# Side-chain swaps in a minibinder against a Cupriavidus competence protein

The target is a competence protein from Cupriavidus, or possibly one domain of it. The site combines a patch of strands and loops with a helix rich in alanine and lysine. The binder has 63 residues in two helices.

Target sequence: MSSLPRRPDPFVDHLLELMAPLAARIGPIAAKRMFGGHGLFYDGLMFGLISDGRCYLKADAVTLPRFEAQGCEPFRYRSSGKEVALRHYLSLPAQCLESPGEMEPWARAAVEATLRLANAVPAKRRPAAKNAAKNAAKKAATTAVARRRNANT

Starting binder: SNDDEEKKKIKKMLKGLMKLIKKMLERSKKMFKNGEISEKTYKKLKEEYEDLYEILMEAYYAQ

Co-folded model of the target and the binder:
Amino acid sequence: MSSLPRRPDPFVDHLLELMAPLAARIGPIAAKRMFGGHGLFYDGLMFGLISDGRCYLKADAVTLPRFEAQGCEPFRYRSSGKEVALRHYLSLPAQCLESPGEMEPWARAAVEATLRLANAVPAKRRPAAKNAAKNAAKKAATTAVARRRNANT
Amino acid sequence: SNDDEEKKKIKKMLKGLMKLIKKMLERSKKMFKNGEISEKTYKKLKEEYEDLYEILMEAYYAQ
Repeated sequence: MSSLPRRPDPFVDHLLELMAPLAARIGPIAAKRMFGGHGLFYDGLMFGLISDGRCYLKADAVTLPRFEAQGCEPFRYRSSGKEVALRHYLSLPAQCLESPGEMEPWARAAVEATLRLANAVPAKRRPAAKNAAKNAAKKAATTAVARRRNANT
Repeated sequence: SNDDEEKKKIKKMLKGLMKLIKKMLERSKKMFKNGEISEKTYKKLKEEYEDLYEILMEAYYAQ
């Protein structure tokens, strides 16, 4: 099977160029087409997203205060009158687009956040990744069912 | 292969759950507008559903 080349997107390409020095140190960073934009991936883990010419980076409890101090805002997806906020994907600080040096600490923080979250699940390979997806689905289904029951009482 | 079919099953399940979460968000908003739940309860539900949606979305695109 051959892979199709990603469609050119100058903004995505520019972001990857800005992150290239980080990638040279930690390993490949890839952009992957998603509905409504692109995802940024390191080692199969999503650490950023790109939508409507804007970039958002993954944050966790350790890094979120840094993004908030910069006035960064969460990504909001709106489709068909429905809205979902991704509260742990924060807008890119404006200075990051100026140089790789400005980008690197923020992109690194995002990669570190997604790695910390992955380390809450066994690091062993493909089977562990499959189990993590199944566990996330199971947790989500259980929570949605419990909340539906509570809302009806 | 067996692995590819397993991935297809997982992706389909995750997509279905993302749709369910979107429905629950919509329902929670209607219940709040109708006065059936408090603003505090609605905001808590919205936060929990959005966190779950984020997890499901990440898992879906990681496949």

All structures are computed, and each swap's effect is judged from the modelled interface rather than measured. Every variant is compared with the reference, the best design up to that point. Swaps are always in the binder.

## 1. M13V

M13V is predicted to be neutral, so the reference stands. In the first helix, methionine rests against target A137. The shorter valine loses that contact and the pose shifts, suggesting that the contact is dispensable.

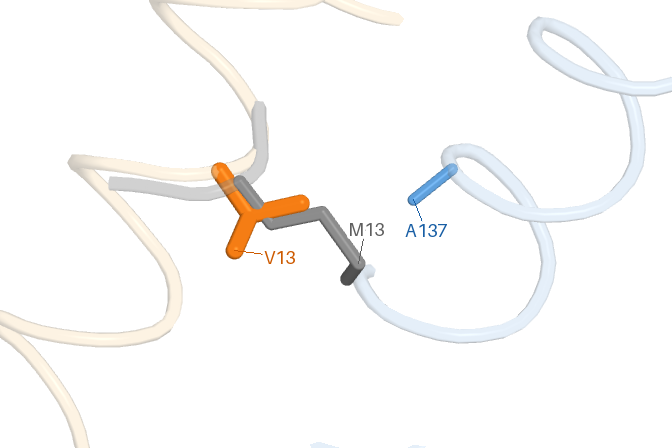
M13V beside target A137, with the old side chain gray, the new one orange and target residues blue. Dashes in these pictures mark polar contacts in a single prediction; only those that persist from model to model count as bonds in the text.

## 2. I55S

I55S comes out far behind in the prediction and is dropped. I55, in the second helix, only grazes target A136, yet with small, polar serine the complex cannot be modelled reliably. So faint a contact does not explain the loss.

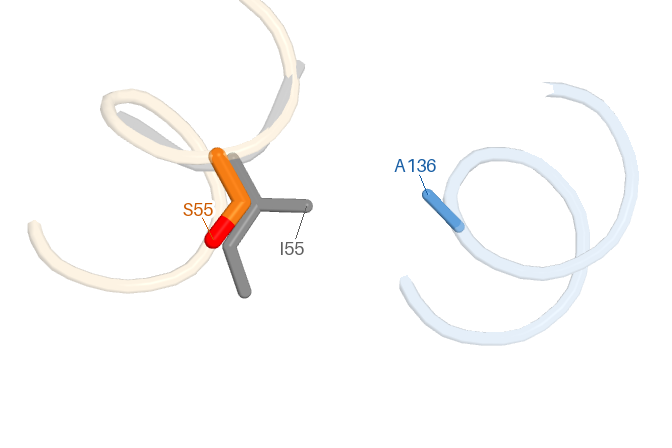
I55S near target A136, with the variant overlaid on the earlier pose.

## 3. I10D

Predicted affinity falls sharply with I10D, which is discarded. Isoleucine lies against target K130 and K134, while aspartate leaves the binder's placement uncertain. Although lysines are positive, their long hydrocarbon stems may favor a nonpolar neighbor over a short acid.

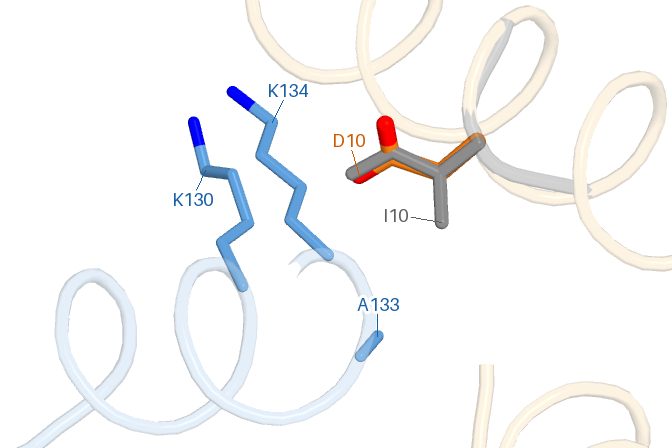
I10D among target K130, A133 and K134, overlaid on the earlier pose.

## 4. E50K

E50K is predicted to be very damaging and is not kept. The second-helix glutamate touches target A85 and hydrogen-bonds to its backbone. Lysine gives no dependable pose, plausibly because it cannot accept that bond and brings positive charge near target R87.

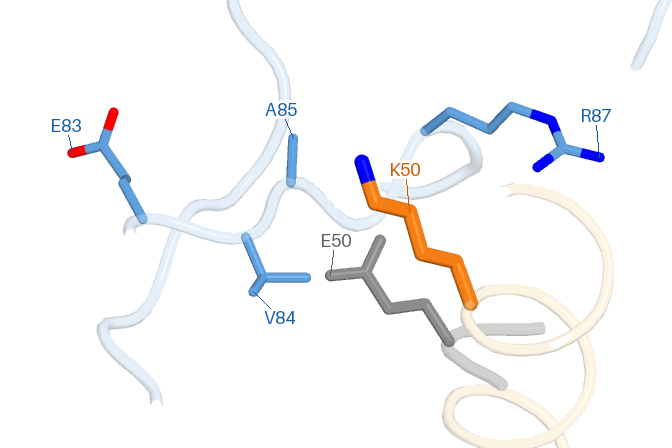
E50K with target E83, V84, A85 and R87.

## 5. E6P, D51I, A62L

Together, E6P, D51I and A62L are far inferior by the score, and the reference stays. E6 forms a salt bridge with target K134 and D51 with target R87, while A62 has no stable partner. The variant has no reliable placement. Both bridging acids are gone and proline can disrupt a helix, but the causes cannot be separated.

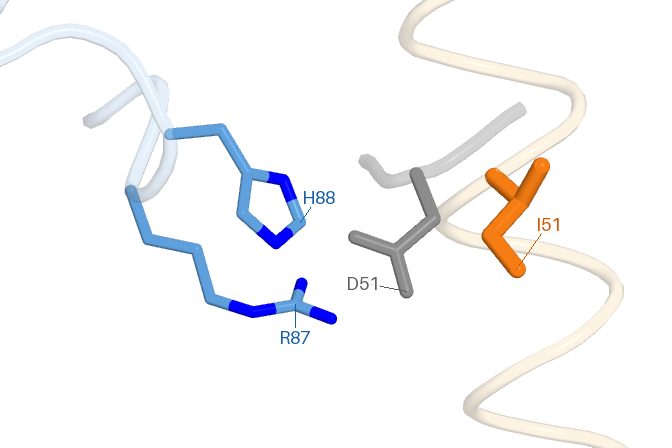
D51I beside target R87 and H88.

## 6. K22M, I55S, M57F

The combination of K22M, I55S and M57F comes out ahead in the prediction and becomes the reference. K22 only brushes target Y77 and V84, whereas methionine settles against target K82 and V84. M57 meets target M46, and phenylalanine extends that contact to target M34, L49 and L86. S55 still just grazes target A136. The pose shifts, and binder E54 gains hydrogen bonds to the backbone of target R87 and H88.

Better nonpolar packing probably drives the gain, though neither K22M nor M57F is tested alone. I55S, so costly by itself, is accommodated in this company.

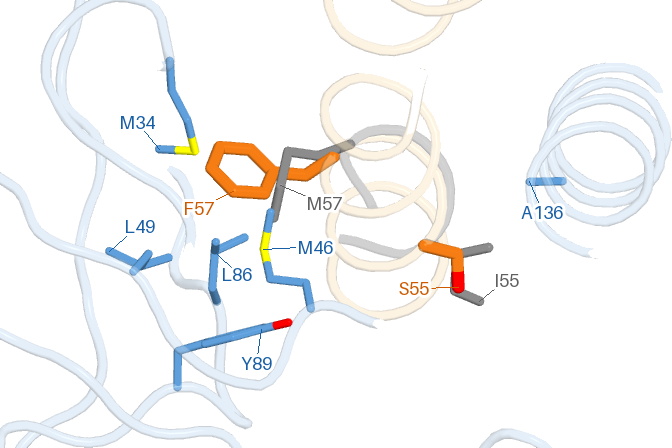
M57F and I55S with target M34, M46, L49, L86, Y89 and A136.

## 7. Y53F

Y53F is predicted to be beneficial and is carried forward. Tyrosine in the second helix contacts target V84 and L86. Phenylalanine keeps both and adds target Y77, which binder M22 and F57 now also reach. Removing the hydroxyl seems to let this nonpolar cluster close more snugly.

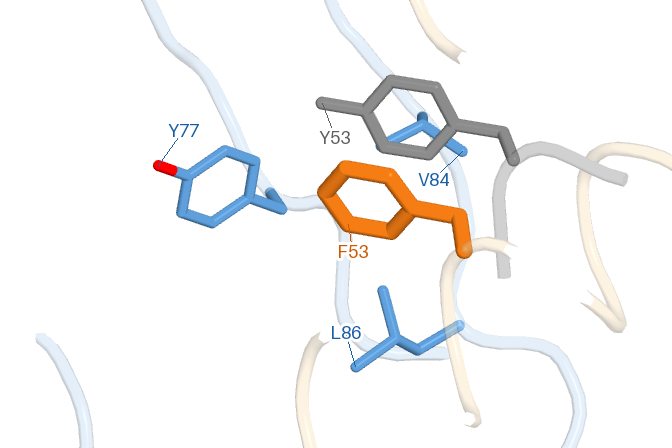
Y53F against target Y77, V84 and L86.

## 8. E36D, F57T, Y61G

With E36D, F57T and Y61G, predicted affinity falls steeply, and all three are dropped. Loop residue E36 has no lasting target contact, Y61 leans on target M34, and F57 nestles among target M34, M46, L49, F75, Y77 and L86. The variant cannot be placed with confidence. Threonine is too small to fill the ring's space, making F57T the likeliest cause, though it is not isolated.

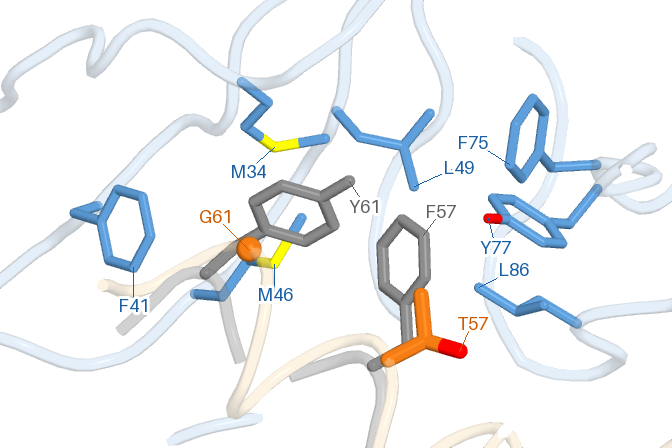
F57T and Y61G with target M34, F41, M46, L49, F75, Y77 and L86, overlaid on the earlier pose.

## 9. K23S

K23S is predicted to be tolerated, without displacing the reference. The first-helix lysine has no consistent partner, and serine merely skims target K82, as suits a position at the margin of the interface.

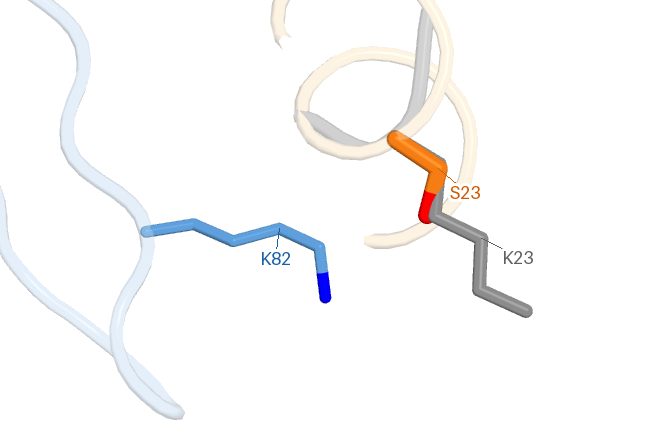
K23S near target K82, with the old binder overlaid on the new pose.

## 10. E6D, E48M, F53Y

E6D, E48M and F53Y are jointly predicted to be strongly deleterious and are rejected. Positions 6 and 48 lack stable target contacts both before and after. The restored tyrosine keeps the ring's neighbors and hydrogen-bonds to target Y77, but binder M22 loses target Y77 and E83, and binder L25 loses target V84. The hydroxyl may disturb the surrounding packing, consistent with variant 7, although the other swaps could contribute.

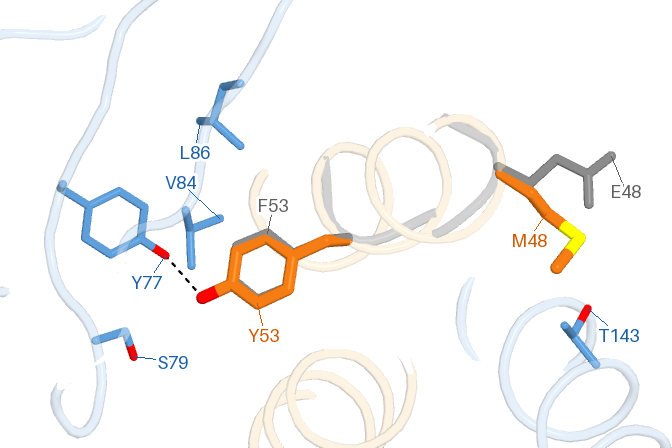
F53Y and E48M with target Y77, S79, V84, L86 and T143, the old binder overlaid on the new pose.

## 11. L52I

Predicted affinity holds level with L52I, so leucine stays. In this reference L52 has no persistent contact, while isoleucine meets A140 and T143 on the target helix. Either nonpolar shape appears to serve.

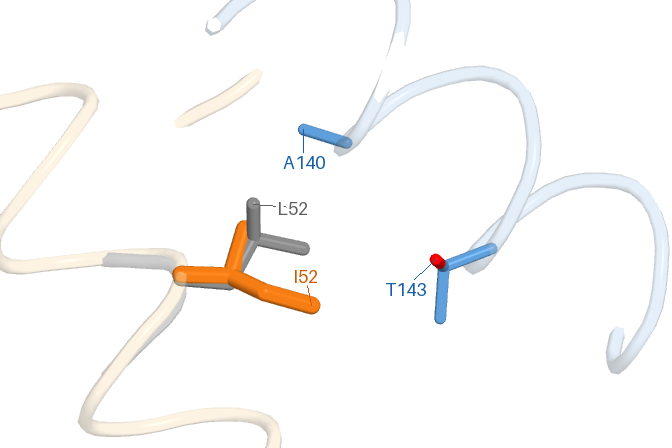
L52I beside target A140 and T143, with the old binder overlaid on the new pose.

## 12. A59L

A59L comes out even in the prediction and is not adopted. Alanine, late in the second helix, has no regular partner, while leucine reaches target A132. There seems to be room for the extra bulk but little reward.

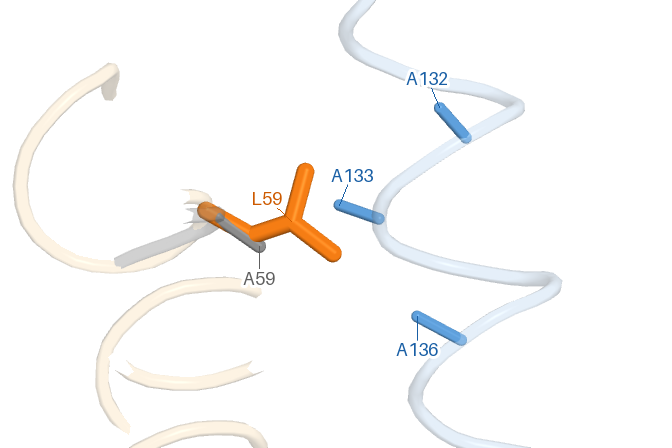
A59L facing target A132, A133 and A136, with the old binder overlaid on the new pose.

## 13. Y61G

Y61G is superior by the score and becomes the reference. Tyrosine lies against target M34, whereas glycine makes a backbone hydrogen bond to target K32. Binder M18 also gains contact with target F35 and Y77, and binder E6 with target K130. Shedding the ring may let the helix end settle closer. This also strengthens the suspicion that F57T caused the loss in variant 8.

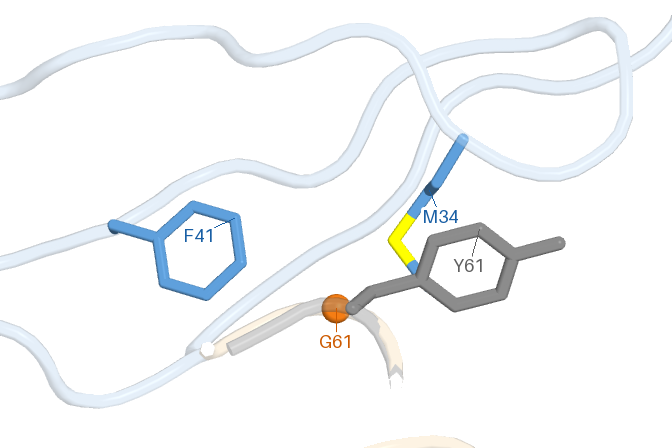
Y61G near target M34 and F41, with the old binder overlaid on the new pose.

## 14. M18F, E26G, L56F

The variant with M18F, E26G and L56F comes out far behind in the prediction and is set aside. F18 leaves target F35, keeps target Y77 and spreads onto target S79, K82, E83 and V84. G26 gives up glutamate's contact with target K82. F56 touches target A133 in place of leucine's A136 and A140. The pose shifts, and binder E6 and I10 lose target K130. The rings may push the binder out of register and glycine may weaken the first helix, but no swap can be singled out.

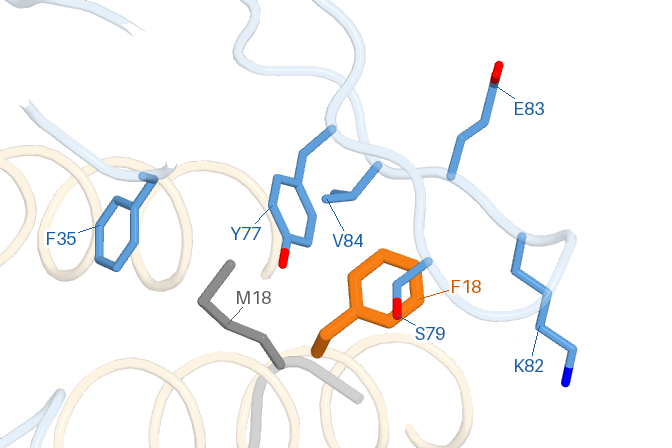
M18F with target F35, Y77, S79, K82, E83 and V84.

## 15. M31V

M31V is predicted to be neutral, and methionine is retained. Late in the first helix, M31 rests on target A151, which valine hardly reaches. This peripheral contact apparently matters little.

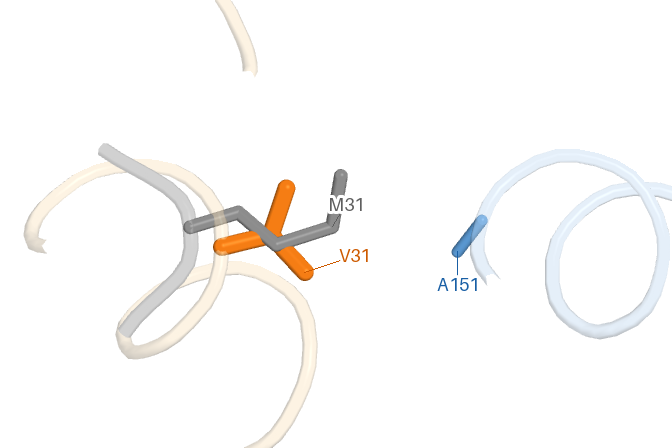
M31V beside target A151.

## 16. A59L

On the current reference, A59L again leaves predicted affinity about the same and is not kept. Here alanine contacts target A133, while leucine finds no steady partner, and binder L52 loses target K139 and T143. As in variant 12, size brings no evident advantage.

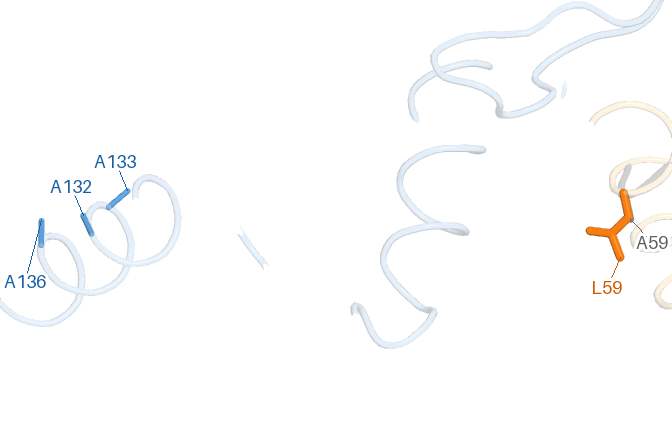
A59L with target A132, A133 and A136.

## 17. E47Q

E47Q is level with the reference by the score, so glutamate remains. E47, in the second helix, makes a backbone hydrogen bond with target R87, while glutamine only brushes that arginine. The charge may be expendable because binder E50 and D51 already pair with it.

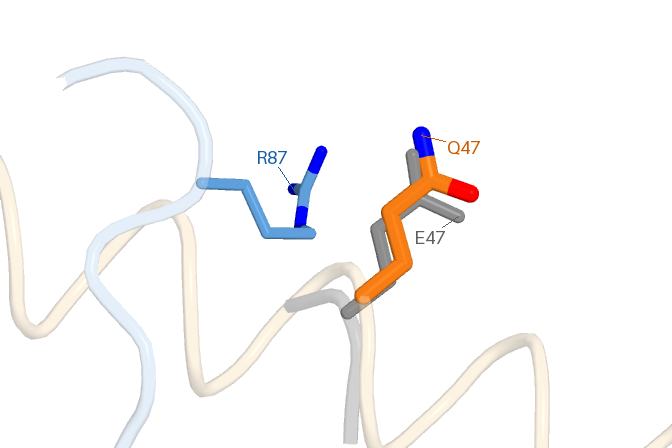
E47Q beside target R87.

## What this target wants from a binder

The best design is variant 13, which carries K22M, Y53F, I55S, M57F and Y61G. It comes out far ahead of the start in the prediction, with a confidently modelled interface.

Final binder: SNDDEEKKKIKKMLKGLMKLIMKMLERSKKMFKNGEISEKTYKKLKEEYEDLFESLFEAYGAQ

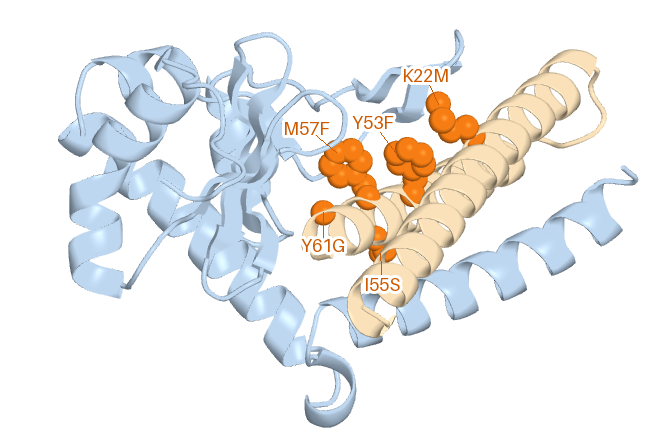
The final complex, with the target pale blue, the binder pale orange and side chains that differ from the start as orange spheres.

The predictions favor a nonpolar cluster against the target's strands and loops. Binder F57 sits among target M34, M46, L49, F75, Y77 and L86, with F53 and M22 covering target Y77 and V84 alongside. Phenylalanine is preferred to tyrosine at 53, and glycine to tyrosine at 61. The support for F57 and M22 comes only from combined swaps and their contacts.

Acids suit the basic rim in the models: binder E50 and D51 pair with target R87, and binder E54 and E58 with target K58. Along the target helix, aliphatic binder residues such as I10, L17 and L56 meet alanines and lysine stems. The swaps tried at binder positions 13, 23, 31, 47, 52 and 59 make little predicted difference.

The predictions argue against aspartate at 10, lysine at 50 and, less directly, a small residue at 57 or added rings at 18 and 56. Serine at 55 is heavily penalized on the starting design and accepted when it arrives with K22M and M57F, so it should not be copied in isolation.